# Fitting a nanobody to Brachyspira bacteriohemerythrin

A methionine at the very start of the target chain lay in a loop at this binding site, alongside a largely helical surface of tyrosines, asparagines and lysines. The target was bacteriohemerythrin from Brachyspira, possibly just one domain of it, and the binder was a nanobody. All structures and binding changes came from computation, with nothing measured in the lab.

Target sequence: MDWSESYNTNNEHIDEQHKKLLNFINDIYSAIYEEDEDRVKNVFNMTLDYTKYHFADEEKLQKENADRYKKIKEHFEQHRSFENLVSKKISELNTSNNWKNTALDMANILSKWLIQHIGVWDKEFVKIAGI

Starting nanobody: EVQLVESGGGLVQAGGSLRLSCAASGSISSNSIMRWYRQAPGKQRELVASIIGDIYKKYVDSVKGRFTISRDNAENTLYLQMNSLKPEDTAVYYCWDEDLYTGSKKYWGQGTQVTVSS

Predicted starting complex, target first:
């Protein structure tokens, strides 16, 4: 996956974190291509850790702009739902007897979710908050 | 069980473009690895491009920047857009699919001829 200008929120800090998430997703696909099960598991865990960091940082920005941005509760719910989904999928990967199928399913979910979340939620937040 | 049928090959002048299609007879899962291979006369079949899931793409160095692999899940079709064609691209191009959902069964198409004239 290459970065697209359509993913830009026009907030440099948020965009750099989104680029790093995209790099983690590319590392997952690369590990699947190389059939490296241990690397796939490691990169998924690193991706989850960074996702939690990114969401916490973004949520702090949202709270600081609560006077203008009124969808904070719904936006946080999107973040918690995704974190729970990824955690559940990592557990499935660790016990799966078809790890490649499970890993690819997870990677596809991550990539689609990230693009949709940026386009629907993060761009709107940055625009409304004027940050 | 999946059957793969390639189309879109033909004769084209150097510098020209072609778009290959690979139609699948059955539903192709998003949990698949799809590839294009090619085989020139007297040479071994070689990997050209891979698409993993819907998004991750990898190319052999000789076609990077000229060829683009893509897939359309709604049409069950794999594509290879070939631009800036060179005589050394002349080969039979084969579609390949590995269905990870059904235990990594692998399927080959019958091939389509691409001929690039100088």
């Amino acid at each position: 996956m290459d970065w697209s200008e359509s993913y830009n929120t026009n907030n440099e800090h948020i965009d750099e974190q989104h680029k790093k998430l995209l790099n983690f997703i590319n590392d997952i696909y690369s590990a699947i291509y190389e059939e490296d099960e241990d690397r796939v598991k490691n990169v998924f865990n690193m991706t989850l850790d960074y996702t939690k960091y990114h969401f916490a940082d973004e949520e702090k920005l949202q709270k600081e702009n609560a006077d203008r941005y009124k969808k904070i509760k719904e936006h946080f719910e999107q973040h918690r739902s995704f974190e729970n989904l990824v955690s559940k999928k990592i557990s499935e990967l660790n016990t799966s007897n078809n790890w490649k199928n499970t890993a690819l399913d997870m990677a596809n979910i991550l990539s689609k979710w990230l693009i949709q979340h940026i386009g629907v939620w993060d761009k709107e937040f940055v625009k409304i908050a004027g940050i | 069980e999946v059957q793969l049928v390639e189309s879109g090959g033909g004769l084209v002048q150097a510098g020209g473009s072609l778009r290959l299609s690979c139609a699948a007879s059955g539903s192709i899962s998003s949990n698949s690895i799809m590839r294009w291979y090619r085989q020139a006369p007297g040479k071994q079949r070689e990997l050209v491009a891979s698409i993993i899931g819907d998004i991750y793409k990898k190319y052999v160095d000789s076609v990077k920047g000229r060829f683009t692999i893509s897939r359309d899940n709604a049409e069950n079709t794999l594509y290879l857009q070939m631009n800036s064609l060179k005589p050394e691209d002349t080969a039979v191009y084969y579609c390949w699919d590995e269905d990870l959902y059904t235990g990594s069964k692998k399927y080959w198409g019958q091939g389509t001829q691409v001929t690039v004239s100088s």

Numbering runs sequentially along each chain, without an antibody scheme. Each round mutated the incumbent, the best design up to that point.

## 1. p.Ile55Phe

Versus the incumbent, p.Ile55Phe in CDR2 was predicted to bind better, and it was kept. Isoleucine had reached only target Met1. Phenylalanine also lay against target Tyr29, Ser111, Lys112 and Ile115 and made a backbone-to-backbone hydrogen bond with Met1. The broad ring probably covered a patch that isoleucine had left open.

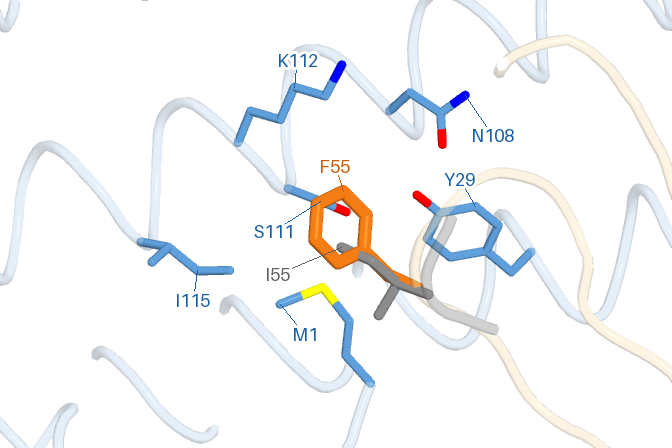
Binder p.Ile55Phe near target Met1, Tyr29, Lys112 and Ile115, with the old side chain gray, the new one orange and target residues blue. These views use one predicted model apiece and draw its polar contacts as dashes; the text goes by what most predictions agree on, which may be fewer bonds.

## 2. p.Asn31Ile

As a result of p.Asn31Ile in CDR1, predicted affinity decreased, and the mutation was dropped. Asparagine had hydrogen-bonded to target Asn101. Isoleucine rested against target Asn101, Leu104 and Asp105, but its hydrocarbon side chain could not replace that bond, a likely cost between polar neighbours.

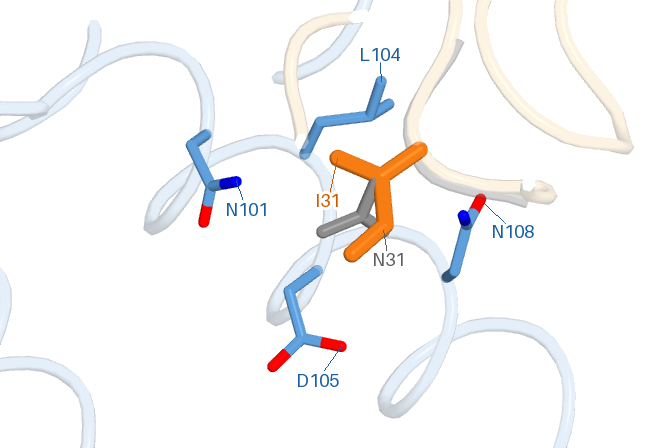
Binder p.Asn31Ile with target Asn101, Leu104, Asp105 and Asn108.

## 3. p.Gly53Leu and p.Glu98Ala

Taken together, p.Gly53Leu in CDR2 and p.Glu98Ala in CDR3 gave far weaker predicted binding than the incumbent. Gly53 had grazed target Leu104 and Asn108, while Glu98 had formed a salt bridge with target Lys100. The variant could not be placed reliably on the target. Added bulk, the lost charge or both might have been responsible.

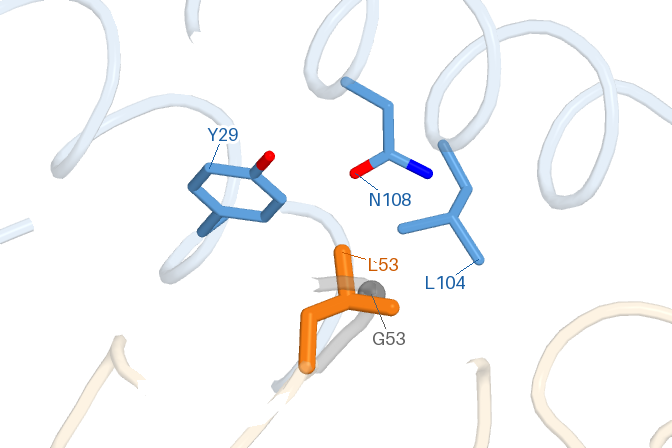
Binder p.Gly53Leu with target Tyr29, Leu104 and Asn108.

## 4. p.Ser30Gly and p.Ile52Val

The variant with p.Ser30Gly in CDR1 and p.Ile52Val in CDR2 was a better predicted binder and became the incumbent. Glycine retained serine's hydrogen bond to target Asn108, which ran through the backbone, and valine retained isoleucine's packing on target Tyr29 and Tyr33. Binder Asp54 settled against target Asn108, while binder Glu98 came near the like-charged target Glu35. These contacts did not clearly explain the gain, and neither mutation could be credited alone.

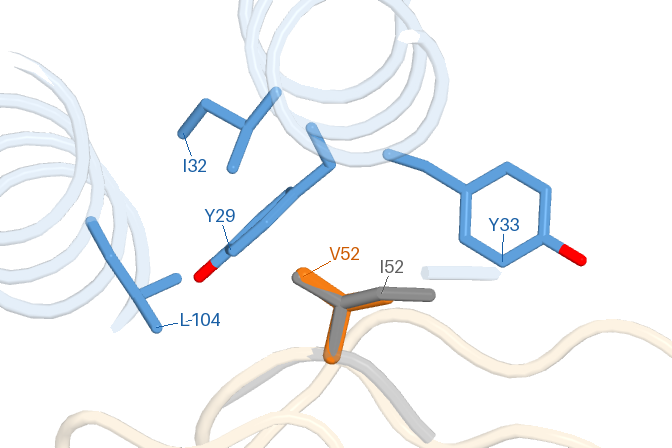
Binder p.Ile52Val with target Tyr29, Ile32, Tyr33 and Leu104.

## 5. p.Asp54Glu and p.Tyr56Glu

Built from the incumbent, the CDR2 variant with p.Asp54Glu and p.Tyr56Glu was predicted to be much the weaker binder. Asp54 had made a salt bridge with target Lys112 and a backbone hydrogen bond to target Asn108. Tyr56 had covered target Asn26, Tyr29 and Ser30. No trustworthy complex emerged, perhaps because the longer acid fitted poorly or because a charge replaced a packing ring.

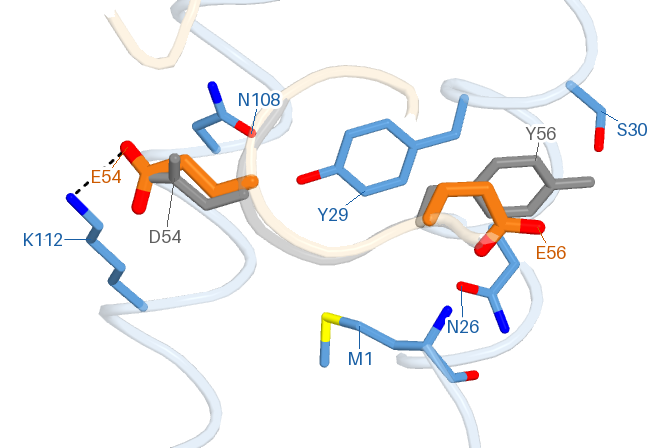
Binder p.Asp54Glu and p.Tyr56Glu with target Asn26, Tyr29, Ser30, Asn108 and Lys112.

## 6. p.Phe55Asn

Checked in silico, p.Phe55Asn looked like a downgrade. Of the ring's partners, asparagine kept only target Met1, and without the backbone hydrogen bond. Neighbouring binder Asp54 also lost its hold on target Asn108. Both isoleucine and asparagine had now trailed phenylalanine, suggesting that this position needed a large, flat, nonpolar surface.

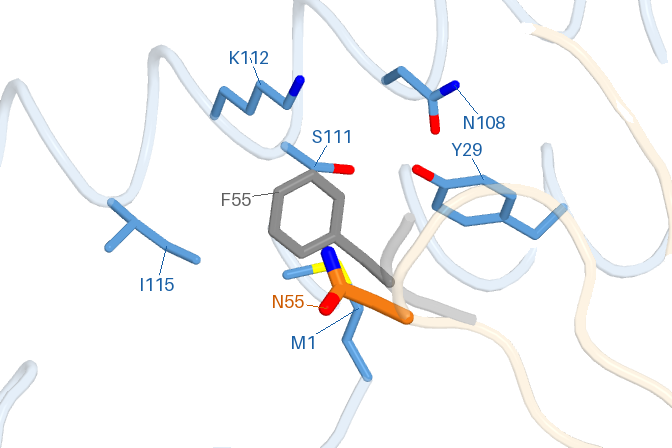
Binder p.Phe55Asn with target Met1, Tyr29, Ser111, Lys112 and Ile115.

## 7. p.Tyr56Asn and p.Gly103Asp

Versus the incumbent, p.Tyr56Asn with the CDR3 mutation p.Gly103Asp was predicted to bind far worse. Tyr56 had lain across target Asn26, Tyr29 and Ser30, whereas Gly103 had only brushed target Asn98. The variant's position on the target was left uncertain. Losing the ring was a plausible cause, though replacing glycine could also have disturbed CDR3.

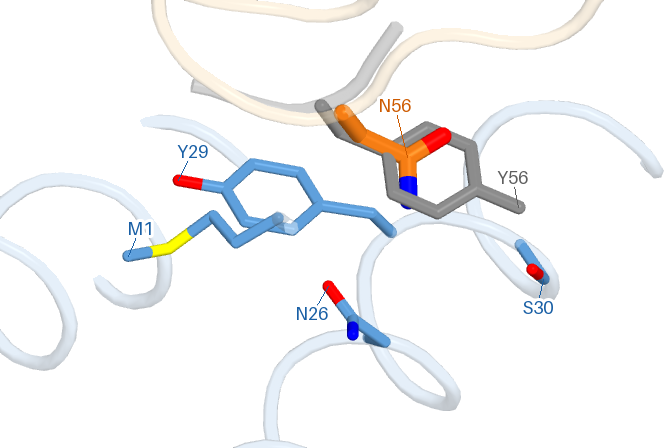
Binder p.Tyr56Asn with target Met1, Asn26, Tyr29 and Ser30.

## 8. p.Arg35Tyr and p.Tyr101Thr

With p.Arg35Tyr in CDR1 and p.Tyr101Thr in CDR3, computed affinity fell. Like arginine, the new Tyr35 scarcely reached target Tyr33. Thr101 made no lasting contact where tyrosine had skimmed target Asn98 and Asn101. Binder Ile33 and Ser50 gained contact with target Tyr33, but binder Asn31 and Phe55 lost hydrogen bonds to the backbone of target Asn101 and Met1, respectively. A shift in seating may have cost more than it gained.

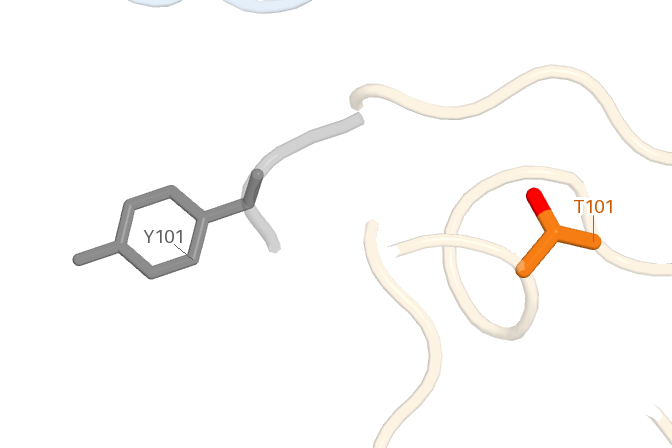
Binder p.Tyr101Thr, with the old binder laid onto the new pose and no target residue close enough to draw.

## 9. p.Leu100Gln

Taken alone, p.Leu100Gln in CDR3 was expected to bind far less tightly than the incumbent. Glutamine still lay against target Lys100, Asn101 and Leu104, but leucine's backbone hydrogen bond to target Asn98 disappeared, as did the bond from binder Asn31 to the backbone of target Asn101. A polar amide probably suited the target leucine and the lysine's hydrocarbon stem poorly.

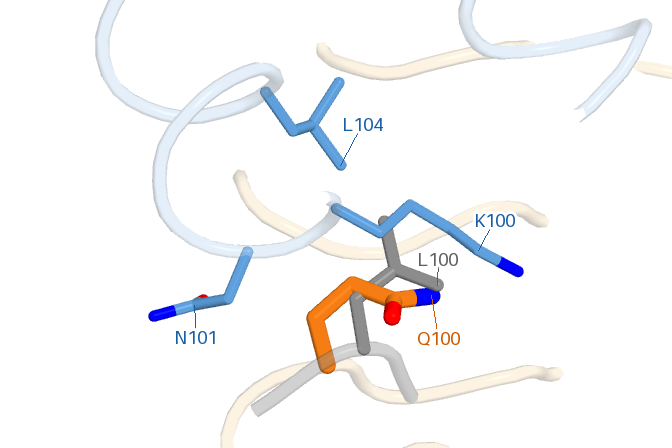
Binder p.Leu100Gln with target Lys100, Asn101 and Leu104.

## 10. p.Tyr101Pro

The p.Tyr101Pro variant was a better predicted binder than the incumbent and replaced it. Tyrosine had made only glancing contact with target Asn98 and Asn101, whereas proline sat against Asn101. Binder Asp54 lost its packing on target Asn108. Because proline restricts the backbone, it may also have steadied CDR3 in a useful shape.

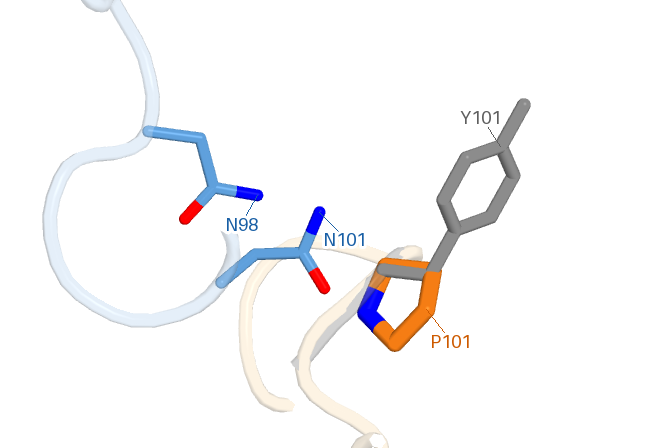
Binder p.Tyr101Pro with target Asn98 and Asn101.

## 11. p.Gly53Tyr and p.Tyr56Leu

Made from the new incumbent, the variant with p.Gly53Tyr and p.Tyr56Leu was by far the weaker predicted binder, with no dependable binding geometry. It added a ring beside target Leu104 and Asn108 and removed one from target Asn26, Tyr29 and Ser30. This round could not separate the two effects.

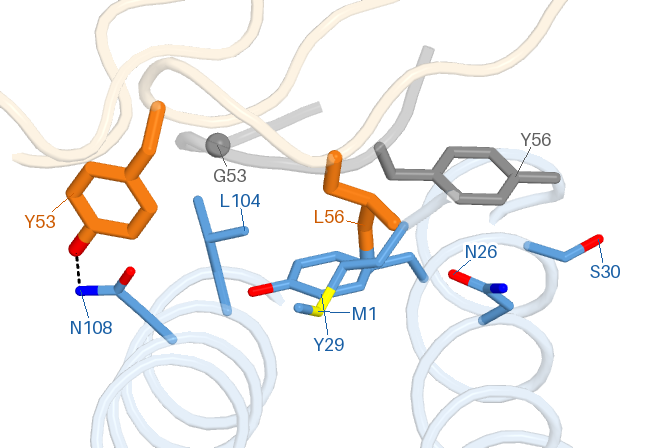
Binder p.Gly53Tyr and p.Tyr56Leu with target Asn26, Tyr29, Ser30, Leu104 and Asn108.

## 12. p.Asp54Thr

In silico, p.Asp54Thr looked like a step down. Aspartate's salt bridge with target Lys112 and its backbone hydrogen bond to target Asn108 both vanished, leaving threonine in faint contact with Asn108. The position apparently benefited from a negative charge facing the lysine.

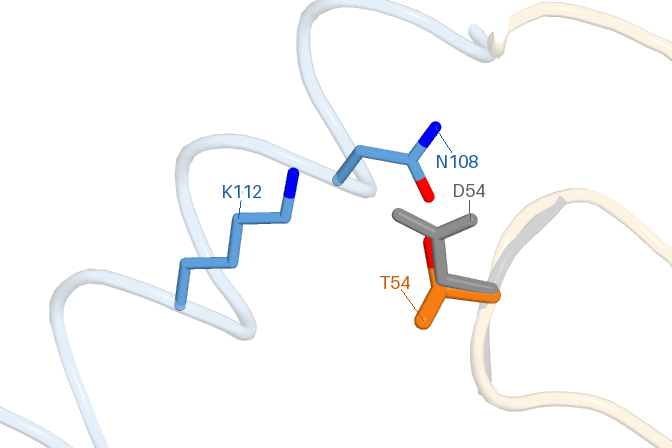
Binder p.Asp54Thr with target Asn108 and Lys112.

## 13. p.Gly53Tyr

Versus the incumbent, p.Gly53Tyr alone was predicted to bind far worse. Glycine's light contact with target Leu104 and Asn108 gave way to a complex that could not be modelled with confidence. As with leucine in round 3, there may have been no room for the side chain, or the loop may have needed glycine's backbone freedom. This mutation was enough to account for round 11, leaving the effect of p.Tyr56Leu unknown.

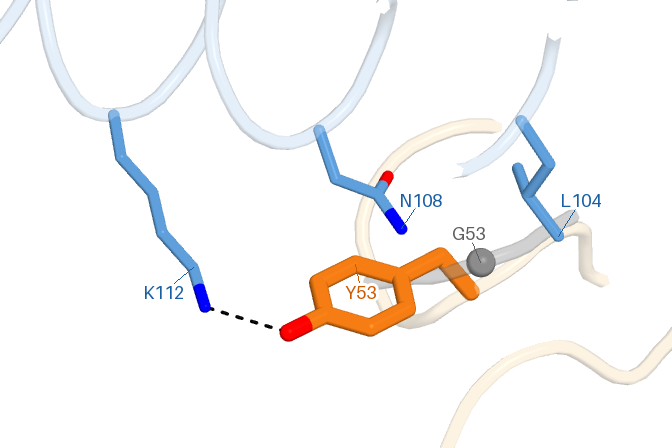
Binder p.Gly53Tyr with target Leu104, Asn108 and Lys112.

## 14. p.Leu100Ile

After p.Leu100Ile, predicted affinity roughly held, and the incumbent stayed. Isoleucine lost target Leu104 but preserved the packing on target Lys100 and Asn101 and the backbone hydrogen bond to target Asn98. Binder Ser50 gained a hydrogen bond to target Tyr33. Binder Asn31 again lost its bond to the target Asn101 backbone, so that loss alone was unlikely to explain round 9.

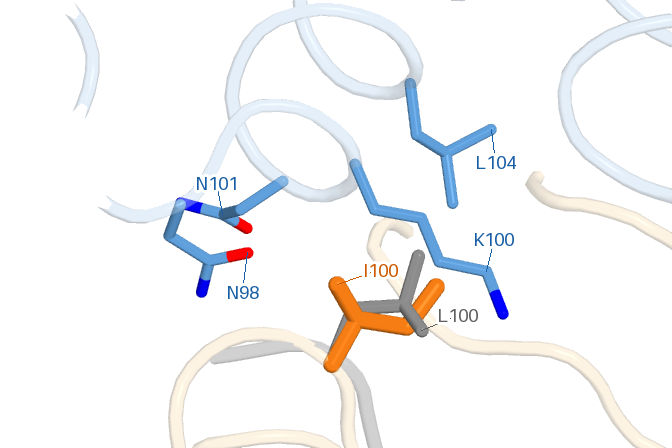
Binder p.Leu100Ile with target Asn98, Lys100, Asn101 and Leu104.

## 15. p.Ser32Asn and p.Arg35Lys

Taken together, p.Ser32Asn and p.Arg35Lys in CDR1 were expected to bind more tightly than the incumbent, and both were carried forward. Asparagine, like serine, hardly met target Leu104. Lysine packed against target Tyr33, which arginine had only grazed, and binder Ser50 hydrogen-bonded to the same tyrosine. A closer fit there was a plausible reason, although neither mutation was tested alone.

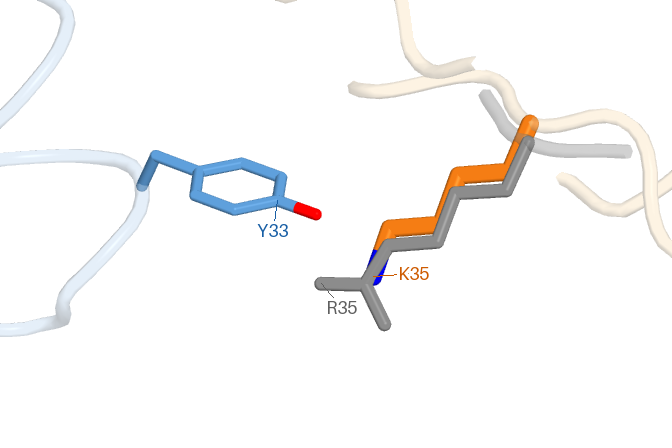
Binder p.Arg35Lys with target Tyr33.

## 16. p.Tyr56Thr and p.Leu100Tyr

The variant with p.Tyr56Thr and p.Leu100Tyr was a far worse predicted binder, with no credible placement on the target. It shrank the side chain facing target Asn26, Tyr29 and Ser30 and enlarged the one facing target Lys100, Asn101 and Leu104. Either change could have upset the fit.

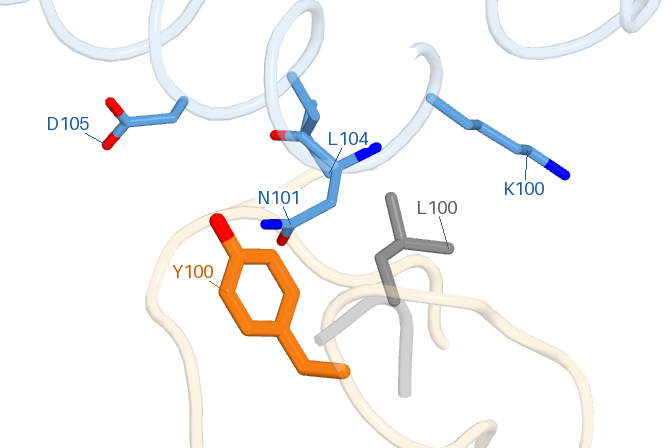
Binder p.Leu100Tyr, with the variant laid onto the earlier design's pose, near target Lys100, Asn101, Leu104 and Asp105.

## 17. p.Leu100Trp

Built from the incumbent, p.Leu100Trp was predicted to be much the weaker binder. Tryptophan kept target Lys100, Leu104 and the backbone hydrogen bond to target Asn98, and newly reached target Ile32. However, both it and binder Pro101 lost their packing on target Asn101. The bulky ring probably displaced CDR3, so hydrophobicity alone did not seem sufficient here.

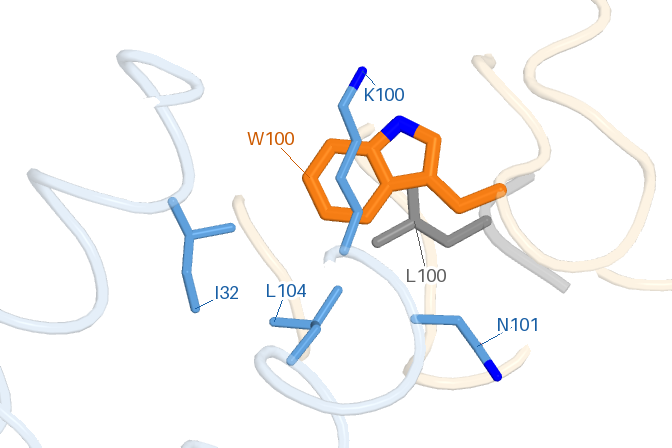
Binder p.Leu100Trp with target Ile32, Lys100, Asn101 and Leu104.

## What the predictions favored

The best design came from round 15 and carried p.Ser30Gly, p.Ser32Asn, p.Arg35Lys, p.Ile52Val, p.Ile55Phe and p.Tyr101Pro. Its interface was modelled confidently, and it was predicted to bind far better than the starting nanobody.

Final nanobody: EVQLVESGGGLVQAGGSLRLSCAASGSISGNNIMKWYRQAPGKQRELVASIVGDFYKKYVDSVKGRFTISRDNAENTLYLQMNSLKPEDTAVYYCWDEDLPTGSKKYWGQGTQVTVSS

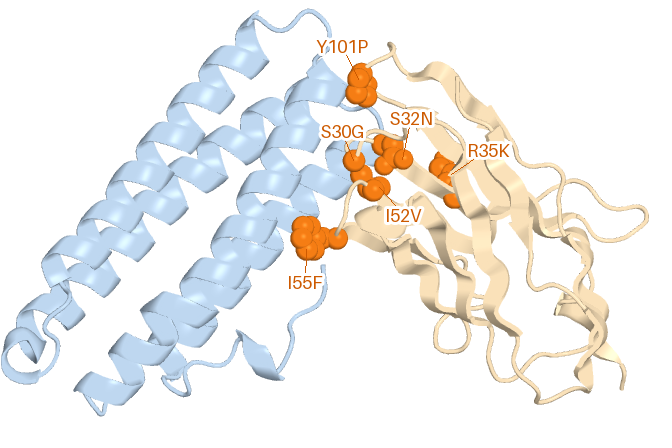
The whole final complex, with the target pale blue, the binder pale orange and side chains that differ from the start as orange spheres.

In CDR2, the predictions favored an aromatic ring at binder position 55 against target Met1, Tyr29 and Ile115, aspartate at 54 facing target Lys112, and glycine at 53. Binder Tyr56 also seemed worth keeping, though it was only ever replaced alongside other mutations.

In CDR1 and CDR3, they favored a hydrogen-bonding asparagine at binder position 31, leucine or isoleucine at 100, and proline at 101, all meeting target Asn101. The best model also paired binder Glu98 with target Lys100 and surrounded target Tyr33 with binder Lys35, Ser50, Val52 and Lys58, although their separate contributions were untested.

The predictions argued against bulk at binder position 53, loss of the charge at 54, a smaller side chain at 55, a purely nonpolar one at 31, and a polar or oversized one at 100.